Interviewer: How does a small helical protein grip a site that mixes acidic side chains, hydrophobic patches and an exposed loop? The target is a barstar (barnase inhibitor) domain-containing protein from Eubacteriales, and the design is a 72-residue minibinder.

Target: MGNKIIYITKYEAQEVKMNLNKNIFFAEIFGEKIETEGKYAQAMANAFAFPHALPEMKIGWYNDYICDLTWIEQEDIILLIHDYDLMLADDLKIKKDIIADFEEIILPWWGGEVVRHMVDVKPRNFLIYLEGTPDKLKQRMERKA

Starting design: SKFKRELKKLSKMLQKYGEELIANEPRTGVPPEEIREIVTTSLEEAVSLPPEERPAHVRQVYILLKKLLRRN

Predicted starting complex, target first:
């Protein structure tokens, strides 16, 4: 089973952080601080150490940087989103688009497409942990399906 | 070079994706001629960039096209 999104508890998030090593690039963003799409793009740019200043970017362009990652050496990547249920709580359409971008574009890209379309680029293991209250998060996802 | 080969692969990917959208008459509300224009213009714009930036430009257009045409 390859690159994927995993819903976890706060306790499980601590276990993820305790098991980090030098071969893992760890990106961390905080959902309670992310009320707008612009703040999400900024948080991602900071967490992934984008080589260019964010004010020159539109939200859609961050996806291209996430599919580039030439400035990151690690083959294993973990993104942890704390308090995911608070992230973009007033804009669920954007929140759904963000998840769809990972599932349909970013994760498949690093899981295999990158080898077919780039030169001398290896796949990366890319896991996304969404930290929240498991029952509330599960209920939200199931009601909107 | 590496970038020239990457541009060739990414350009083929973008063109193929554009043709798939046109052939399947997507439920996006975007006419086929607009899809063709996006693909053609993007490939032309890439030529105006430094060679090392051209592959990333084409990849970004592919990503943006997928996002624009996404349906709920």
């Amino acid at each position: 089973m390859g690159n994927k999104i995993i819903y976890i508890t706060k306790y499980e998030a601590q276990e993820v952080k305790m098991n980090l090593n030098k071969n893992i690039f760890f990106a961390e963003i905080f959902g309670e601080k992310i009320e707008t799409e612009g703040k999400y793009a900024q948080a991602m740019a900071n967490a992934f150490a984008f080589p260019h200043a964010l004010p020159e970017m539109k939200i859609g362009w961050y996806n291209d940087y996430i599919c580039d990652l030439t400035w990151i050496e690690q083959e294993d990547i973990i993104l942890l989103i704390h308090d995911y249920d608070l992230m973009l709580a007033d804009d669920l359409k954007i929140k759904k688009d963000i998840i769809a971008d990972f599932e349909e574009i970013i994760l498949p890209w690093w899981g295999g497409e990158v080898v077919r379309h780039m030169v001398d680029v290896k796949p990366r293991n890319f896991l996304i942990y969404l930290e929240g209250t498991p029952d509330k998060l599960k209920q939200r996802m199931e009601r909107k399906a | 070079s590496k970038f020239k080969r990457e541009l060739k692969k990414l350009s083929k990917m973008l063109q193929k994706y554009g043709e798939e959208l046109i052939a399947n008459e997507p439920r996006t509300g975007v006419p086929p001629e607009e899809i063709r224009e996006i693909v053609t213009t993007s490939l032309e714009e890439a030529v105006s960039l430094p060679p090392e930036e051209r592959p990333a430009h084409v990849r970004q257009v592919y990503i943006l096209l997928k996002k624009l045409l996404r349906r709920n």

Designer: The binder lays helix 1 against the loop and helix 3 against the target's helices. All structures and binding outcomes here are computed, not measured. Each step changes the reference, meaning the best design so far.

Interviewer: Binder K67, on helix 3, packs against target D101 and forms a salt bridge with it. Sort K67R by prediction: stronger binder, weaker binder or no change?

Designer: A far weaker predicted binder, with no reliable bound arrangement. Arginine keeps the charge, so its bulkier, flatter tip may be the difficulty.

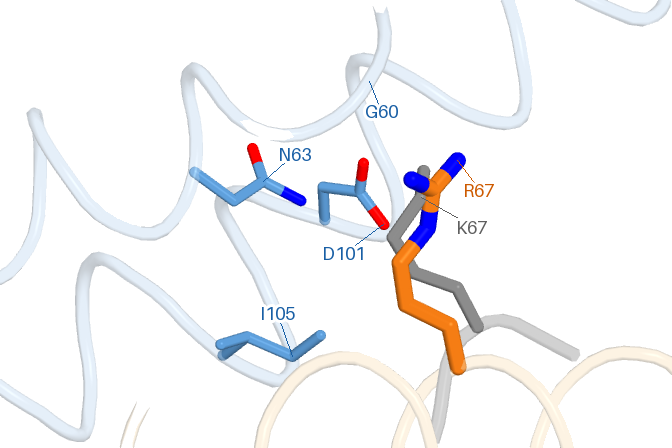
K67R near target G60, N63, D101 and I105, with the old side chain gray, the new one orange and target residues blue. Here and below, any dashes link polar atoms that lie close in one sampled model; the discussion ignores those that don't recur across predictions.

Interviewer: Binder E6, on helix 1, touches target M118 and V119 and hydrogen-bonds to the V119 backbone. Is E6Y predicted to enhance affinity, reduce it or be neutral?

Designer: To reduce it greatly. No convincing complex emerges, perhaps because the large ring cannot reproduce that backbone bond.

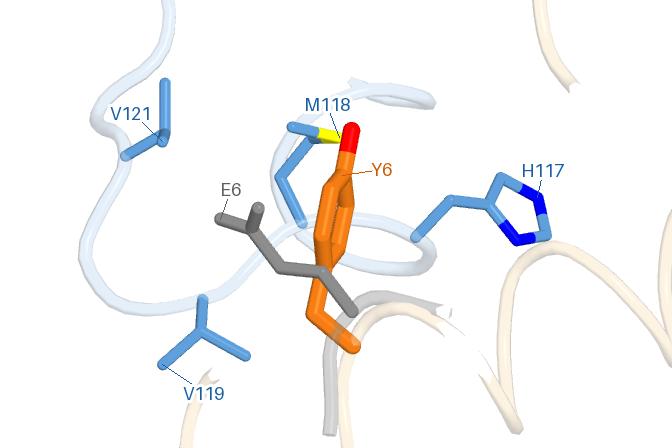
E6Y overlaid on the earlier pose, with target H117, M118, V119 and V121.

Interviewer: Suppose E6M puts a flexible methionine against that same loop. What happens to binding?

Designer: Predicted binding decreases sharply, and the binder's placement is uncertain. Methionine has similar reach but no strongly polar tip, suggesting that length is insufficient.

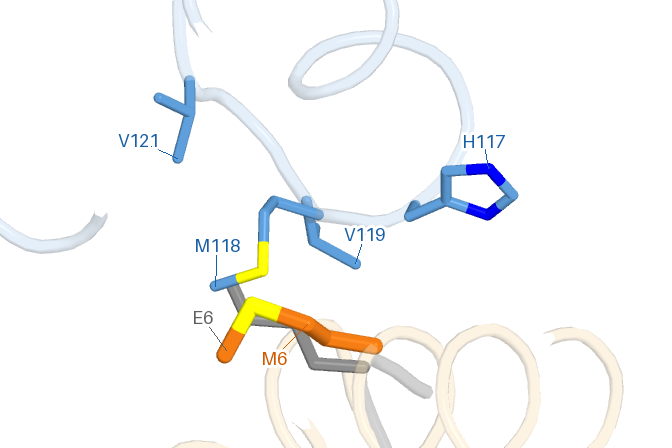
E6M overlaid on the earlier pose, beside target H117, M118, V119 and V121.

Interviewer: Binder R59, on helix 3, forms a salt bridge with target D64 and rests against C67, D68 and W109. Which should bind more tightly, R59Y or the reference?

Designer: The reference, by a wide predicted margin. The variant has no dependable docking, plausibly because tyrosine removes a positive charge from an acidic patch.

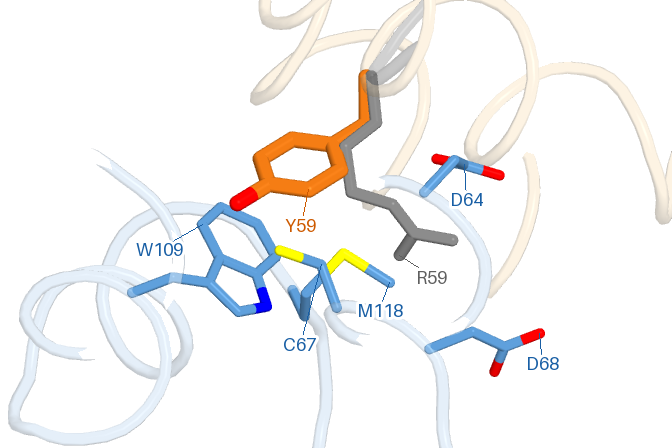
R59Y superimposed on the earlier pose, with target D64, C67, D68, W109 and M118.

Interviewer: E6I puts a branched side chain where glutamate meets target M118 and V119. Stronger, weaker or no change?

Designer: Much weaker in the prediction, with no settled placement. Isoleucine's side chain cannot hydrogen-bond to the loop, which probably matters.

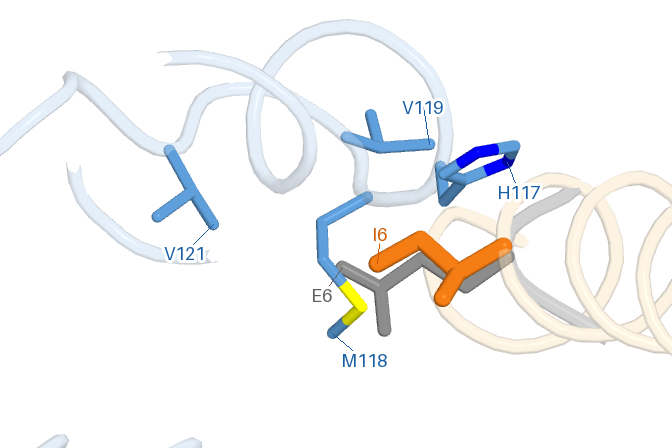
E6I laid onto the earlier pose, with target H117, M118, V119 and V121.

Interviewer: E6Q replaces that loop-contacting acid with an amide. Would you categorise it as affinity-enhancing, reducing or neutral?

Designer: Predicted to be affinity-enhancing, so it becomes the reference. Q6 still touches target M118 and V119, and hydrogen-bonds to the backbones of both H117 and V119. An amide donates as well as accepts hydrogen bonds, which likely suits exposed backbone. Elsewhere, binder Y62 gains a hydrogen bond to target E113.

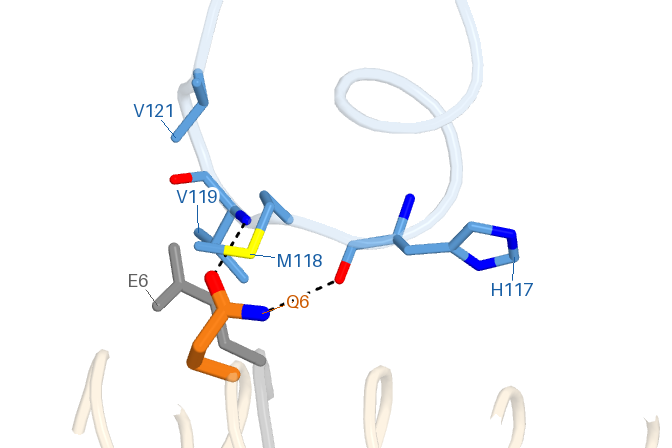
E6Q beside target H117, M118, V119 and V121.

Interviewer: Suppose Q6L replaces the glutamine bonded to target H117 and V119. What happens?

Designer: Modelled binding falls steeply, leaving no trustworthy complex. Leucine's hydrophobic surface apparently cannot compensate for those hydrogen bonds.

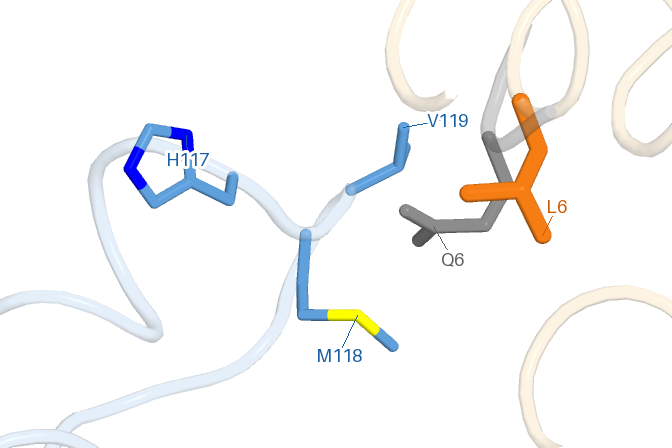
Q6L overlaid on the earlier pose, with target H117, M118 and V119.

Interviewer: Compare Q6V, a shorter side chain at the same loop contact, with the reference. Which binds more tightly?

Designer: The reference is predicted to, by far. The variant's position is unresolved, and valine presumably lacks both the reach and the polarity needed.

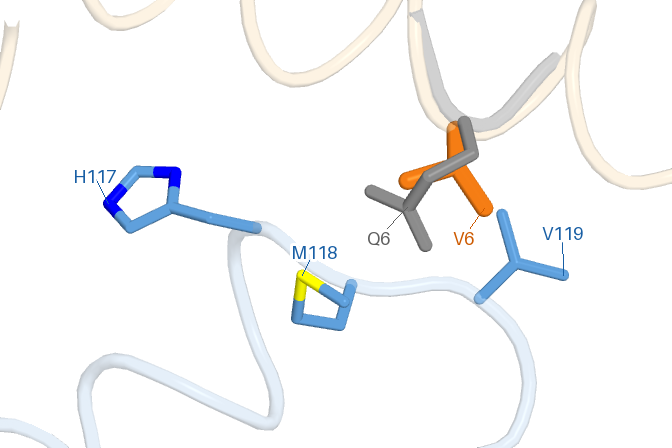
Q6V laid onto the earlier pose, with target H117, M118 and V119.

Interviewer: In this reference, binder R59 pairs with target D64, hydrogen-bonds to the C67 backbone and touches C67, D68 and W109. Which bin takes R59L: stronger, weaker or unchanged?

Designer: Far weaker, as computed. Leucine retains only the contact with target W109, suggesting that packing cannot replace arginine's polar interactions.

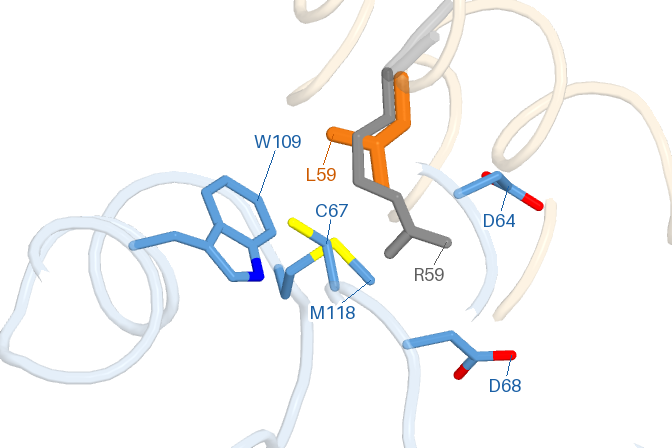
R59L among target D64, C67, D68, W109 and M118.

Interviewer: Binder K67 now pairs with target D101 and leans on I105. Categorise K67G: enhancing, reducing or neutral?

Designer: It strongly reduces predicted affinity. Glycine only grazes target I105. Binder R59 and R70 gain salt bridges to target D68 and D97 respectively, and binder Y62 meets target W109. However, binder R59 loses its packing with target C67, binder Q60 leaves target W61, and binder R70 loses its bridge to target E104. Removing lysine's salt bridge probably hurts, and glycine may also loosen the helix.

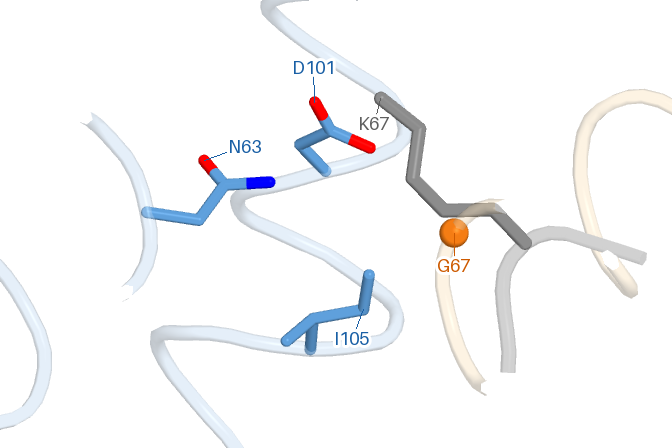
K67G near target N63, D101 and I105.

Interviewer: Suppose R59N puts a small polar residue where arginine reaches target D64, C67, D68 and W109. What happens to binding?

Designer: It drops heavily in the prediction, with no reliable pose. Asparagine is short and neutral, so polarity alone seems inadequate here.

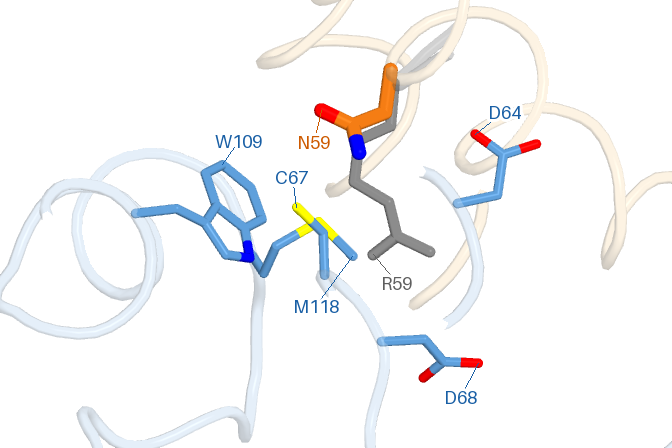
R59N with target D64, C67, D68, W109 and M118.

Interviewer: Binder I63, on helix 3, nestles against target N63, D64, C67 and I105. Which is tighter, I63V or the reference?

Designer: The reference is predicted to be much tighter, and the variant finds no clear placement. Valine is just one carbon smaller, which suggests a closely fitted contact.

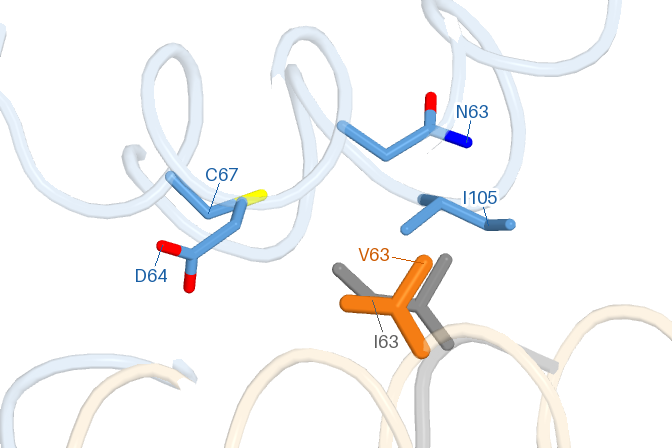
I63V against target N63, D64, C67 and I105.

Interviewer: I63L keeps isoleucine's size against those same target residues but moves the branch. Stronger, weaker or no change?

Designer: A much weaker predicted binder, without a credible complex. Shape appears to matter here as well as volume.

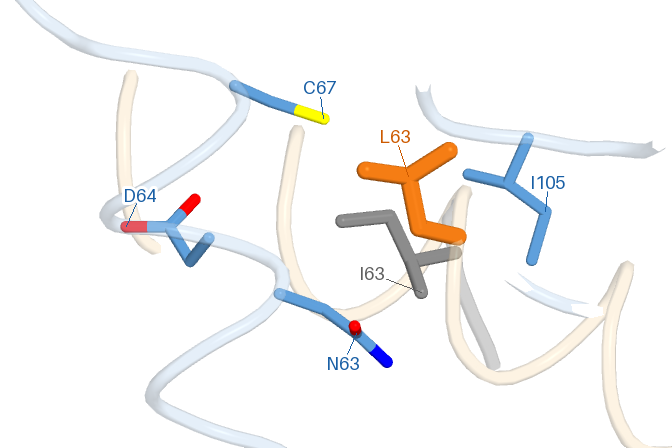
I63L overlaid on the earlier pose, with target N63, D64, C67 and I105.

Interviewer: I63S brings a hydroxyl to that patch, where isoleucine's neighbours include the polar target N63 and D64. Enhancing, reducing or neutral?

Designer: Expected affinity is greatly reduced, and the docking is uncertain. Serine probably leaves too much of the space unfilled.

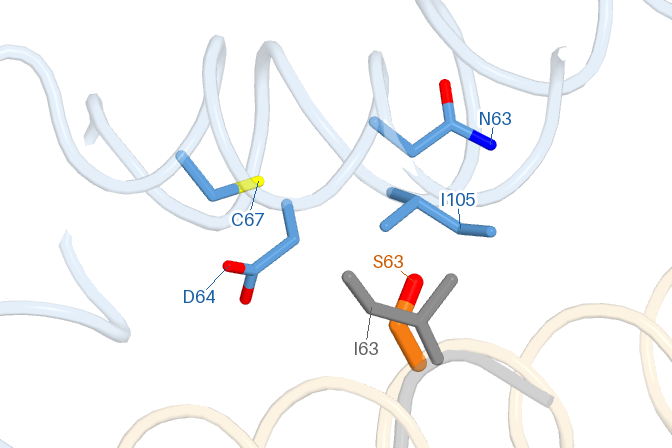
I63S superimposed on the earlier pose, with target N63, D64, C67 and I105.

Interviewer: Binder Q60, on helix 3, touches target W61 and D64 and hydrogen-bonds to D64. What happens with Q60N?

Designer: Predicted binding stays about the same, so the reference keeps Q60. The shorter asparagine only brushes target G60 and D64, implying that glutamine's contacts contribute little.

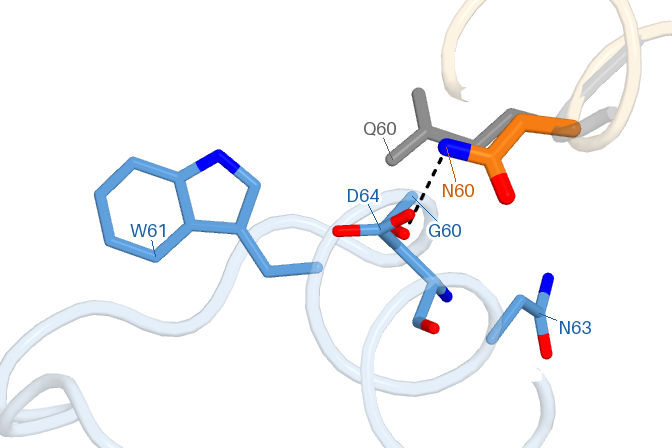
Q60N near target G60, W61, N63 and D64.

Interviewer: Binder R36, on helix 2, has no persistent contact with the target. Which binds more tightly, R36Y or the reference?

Designer: The R36Y variant, by a large predicted margin, and it becomes the reference. Y36 makes no lasting target contact either. On helix 1, binder R5 and K16 gain salt bridges to target D120 and E113 respectively, and binder K9 trades a backbone hydrogen bond with target M118 for one with V115. Packing is lost between binder Q6 and target M118, and between binder L10 and target H117. Direct contacts at position 36 don't explain the gain; tyrosine may alter how the binder's helices sit together.

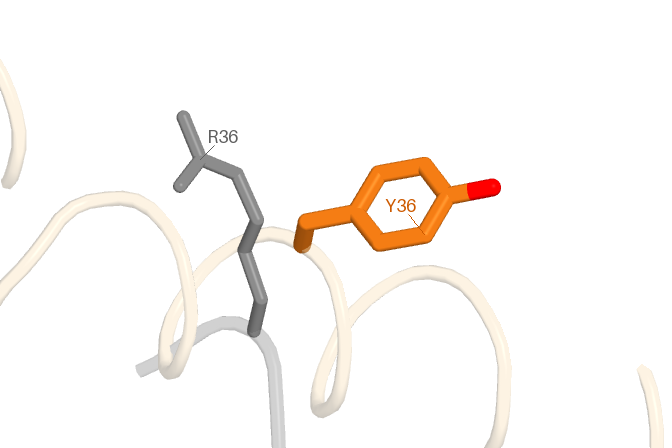
R36Y, with no target residue close enough to be drawn.

Interviewer: Binder V58, on helix 3, rests against target H117 and M118. Sort V58I: stronger, weaker or no change?

Designer: Essentially no predicted change, so V58 stays. Isoleucine touches the same residues, suggesting room for an extra carbon. Binder Q6 loses its hydrogen bonds to the target H117 and V119 backbones, and the contacts don't explain why that costs so little.

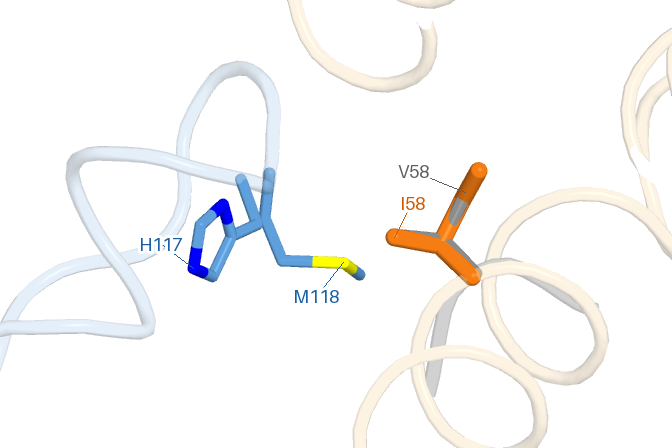
V58I beside target H117 and M118.

Interviewer: Which design comes out best overall?

Designer: The one carrying E6Q and R36Y. It is predicted to bind far better than the starting design, with a confidently modelled interface.

Final design: SKFKRQLKKLSKMLQKYGEELIANEPRTGVPPEEIYEIVTTSLEEAVSLPPEERPAHVRQVYILLKKLLRRN

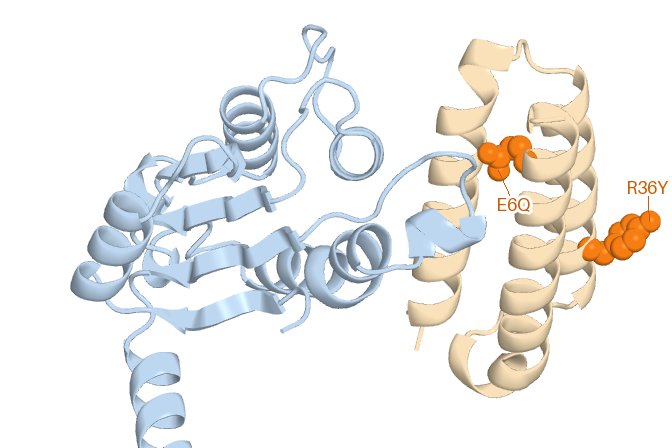
The whole final complex, with the target pale blue, the binder pale orange and the changed side chains Q6 and Y36 as orange spheres.

Interviewer: What does this target want from a binder?

Designer: Along helix 3, the predictions favor positive charges facing the target's acids. Binder R59 pairs with target D64 and D68, and binder K67 with target D101. Between them, binder position 63 favors isoleucine's particular shape. Binder R70 bridges to target D101 and E104, while binder Y62 lies against target I105, W109, E113 and H117, though no change tests either position.

On helix 1, they favor glutamine at position 6, whose amide can hydrogen-bond to the target loop's backbone. Away from the interface, they favor tyrosine over arginine at binder position 36. Binder positions 58 and 60 each tolerate the conservative change tried.

The predictions argue against hydrophobic or aromatic residues at binder position 6, uncharged replacements for R59, and glycine at 67 or serine at 63. Even K67R, I63V and I63L carry large predicted penalties, so at those positions the exact side chain appears to matter as much as its chemical class.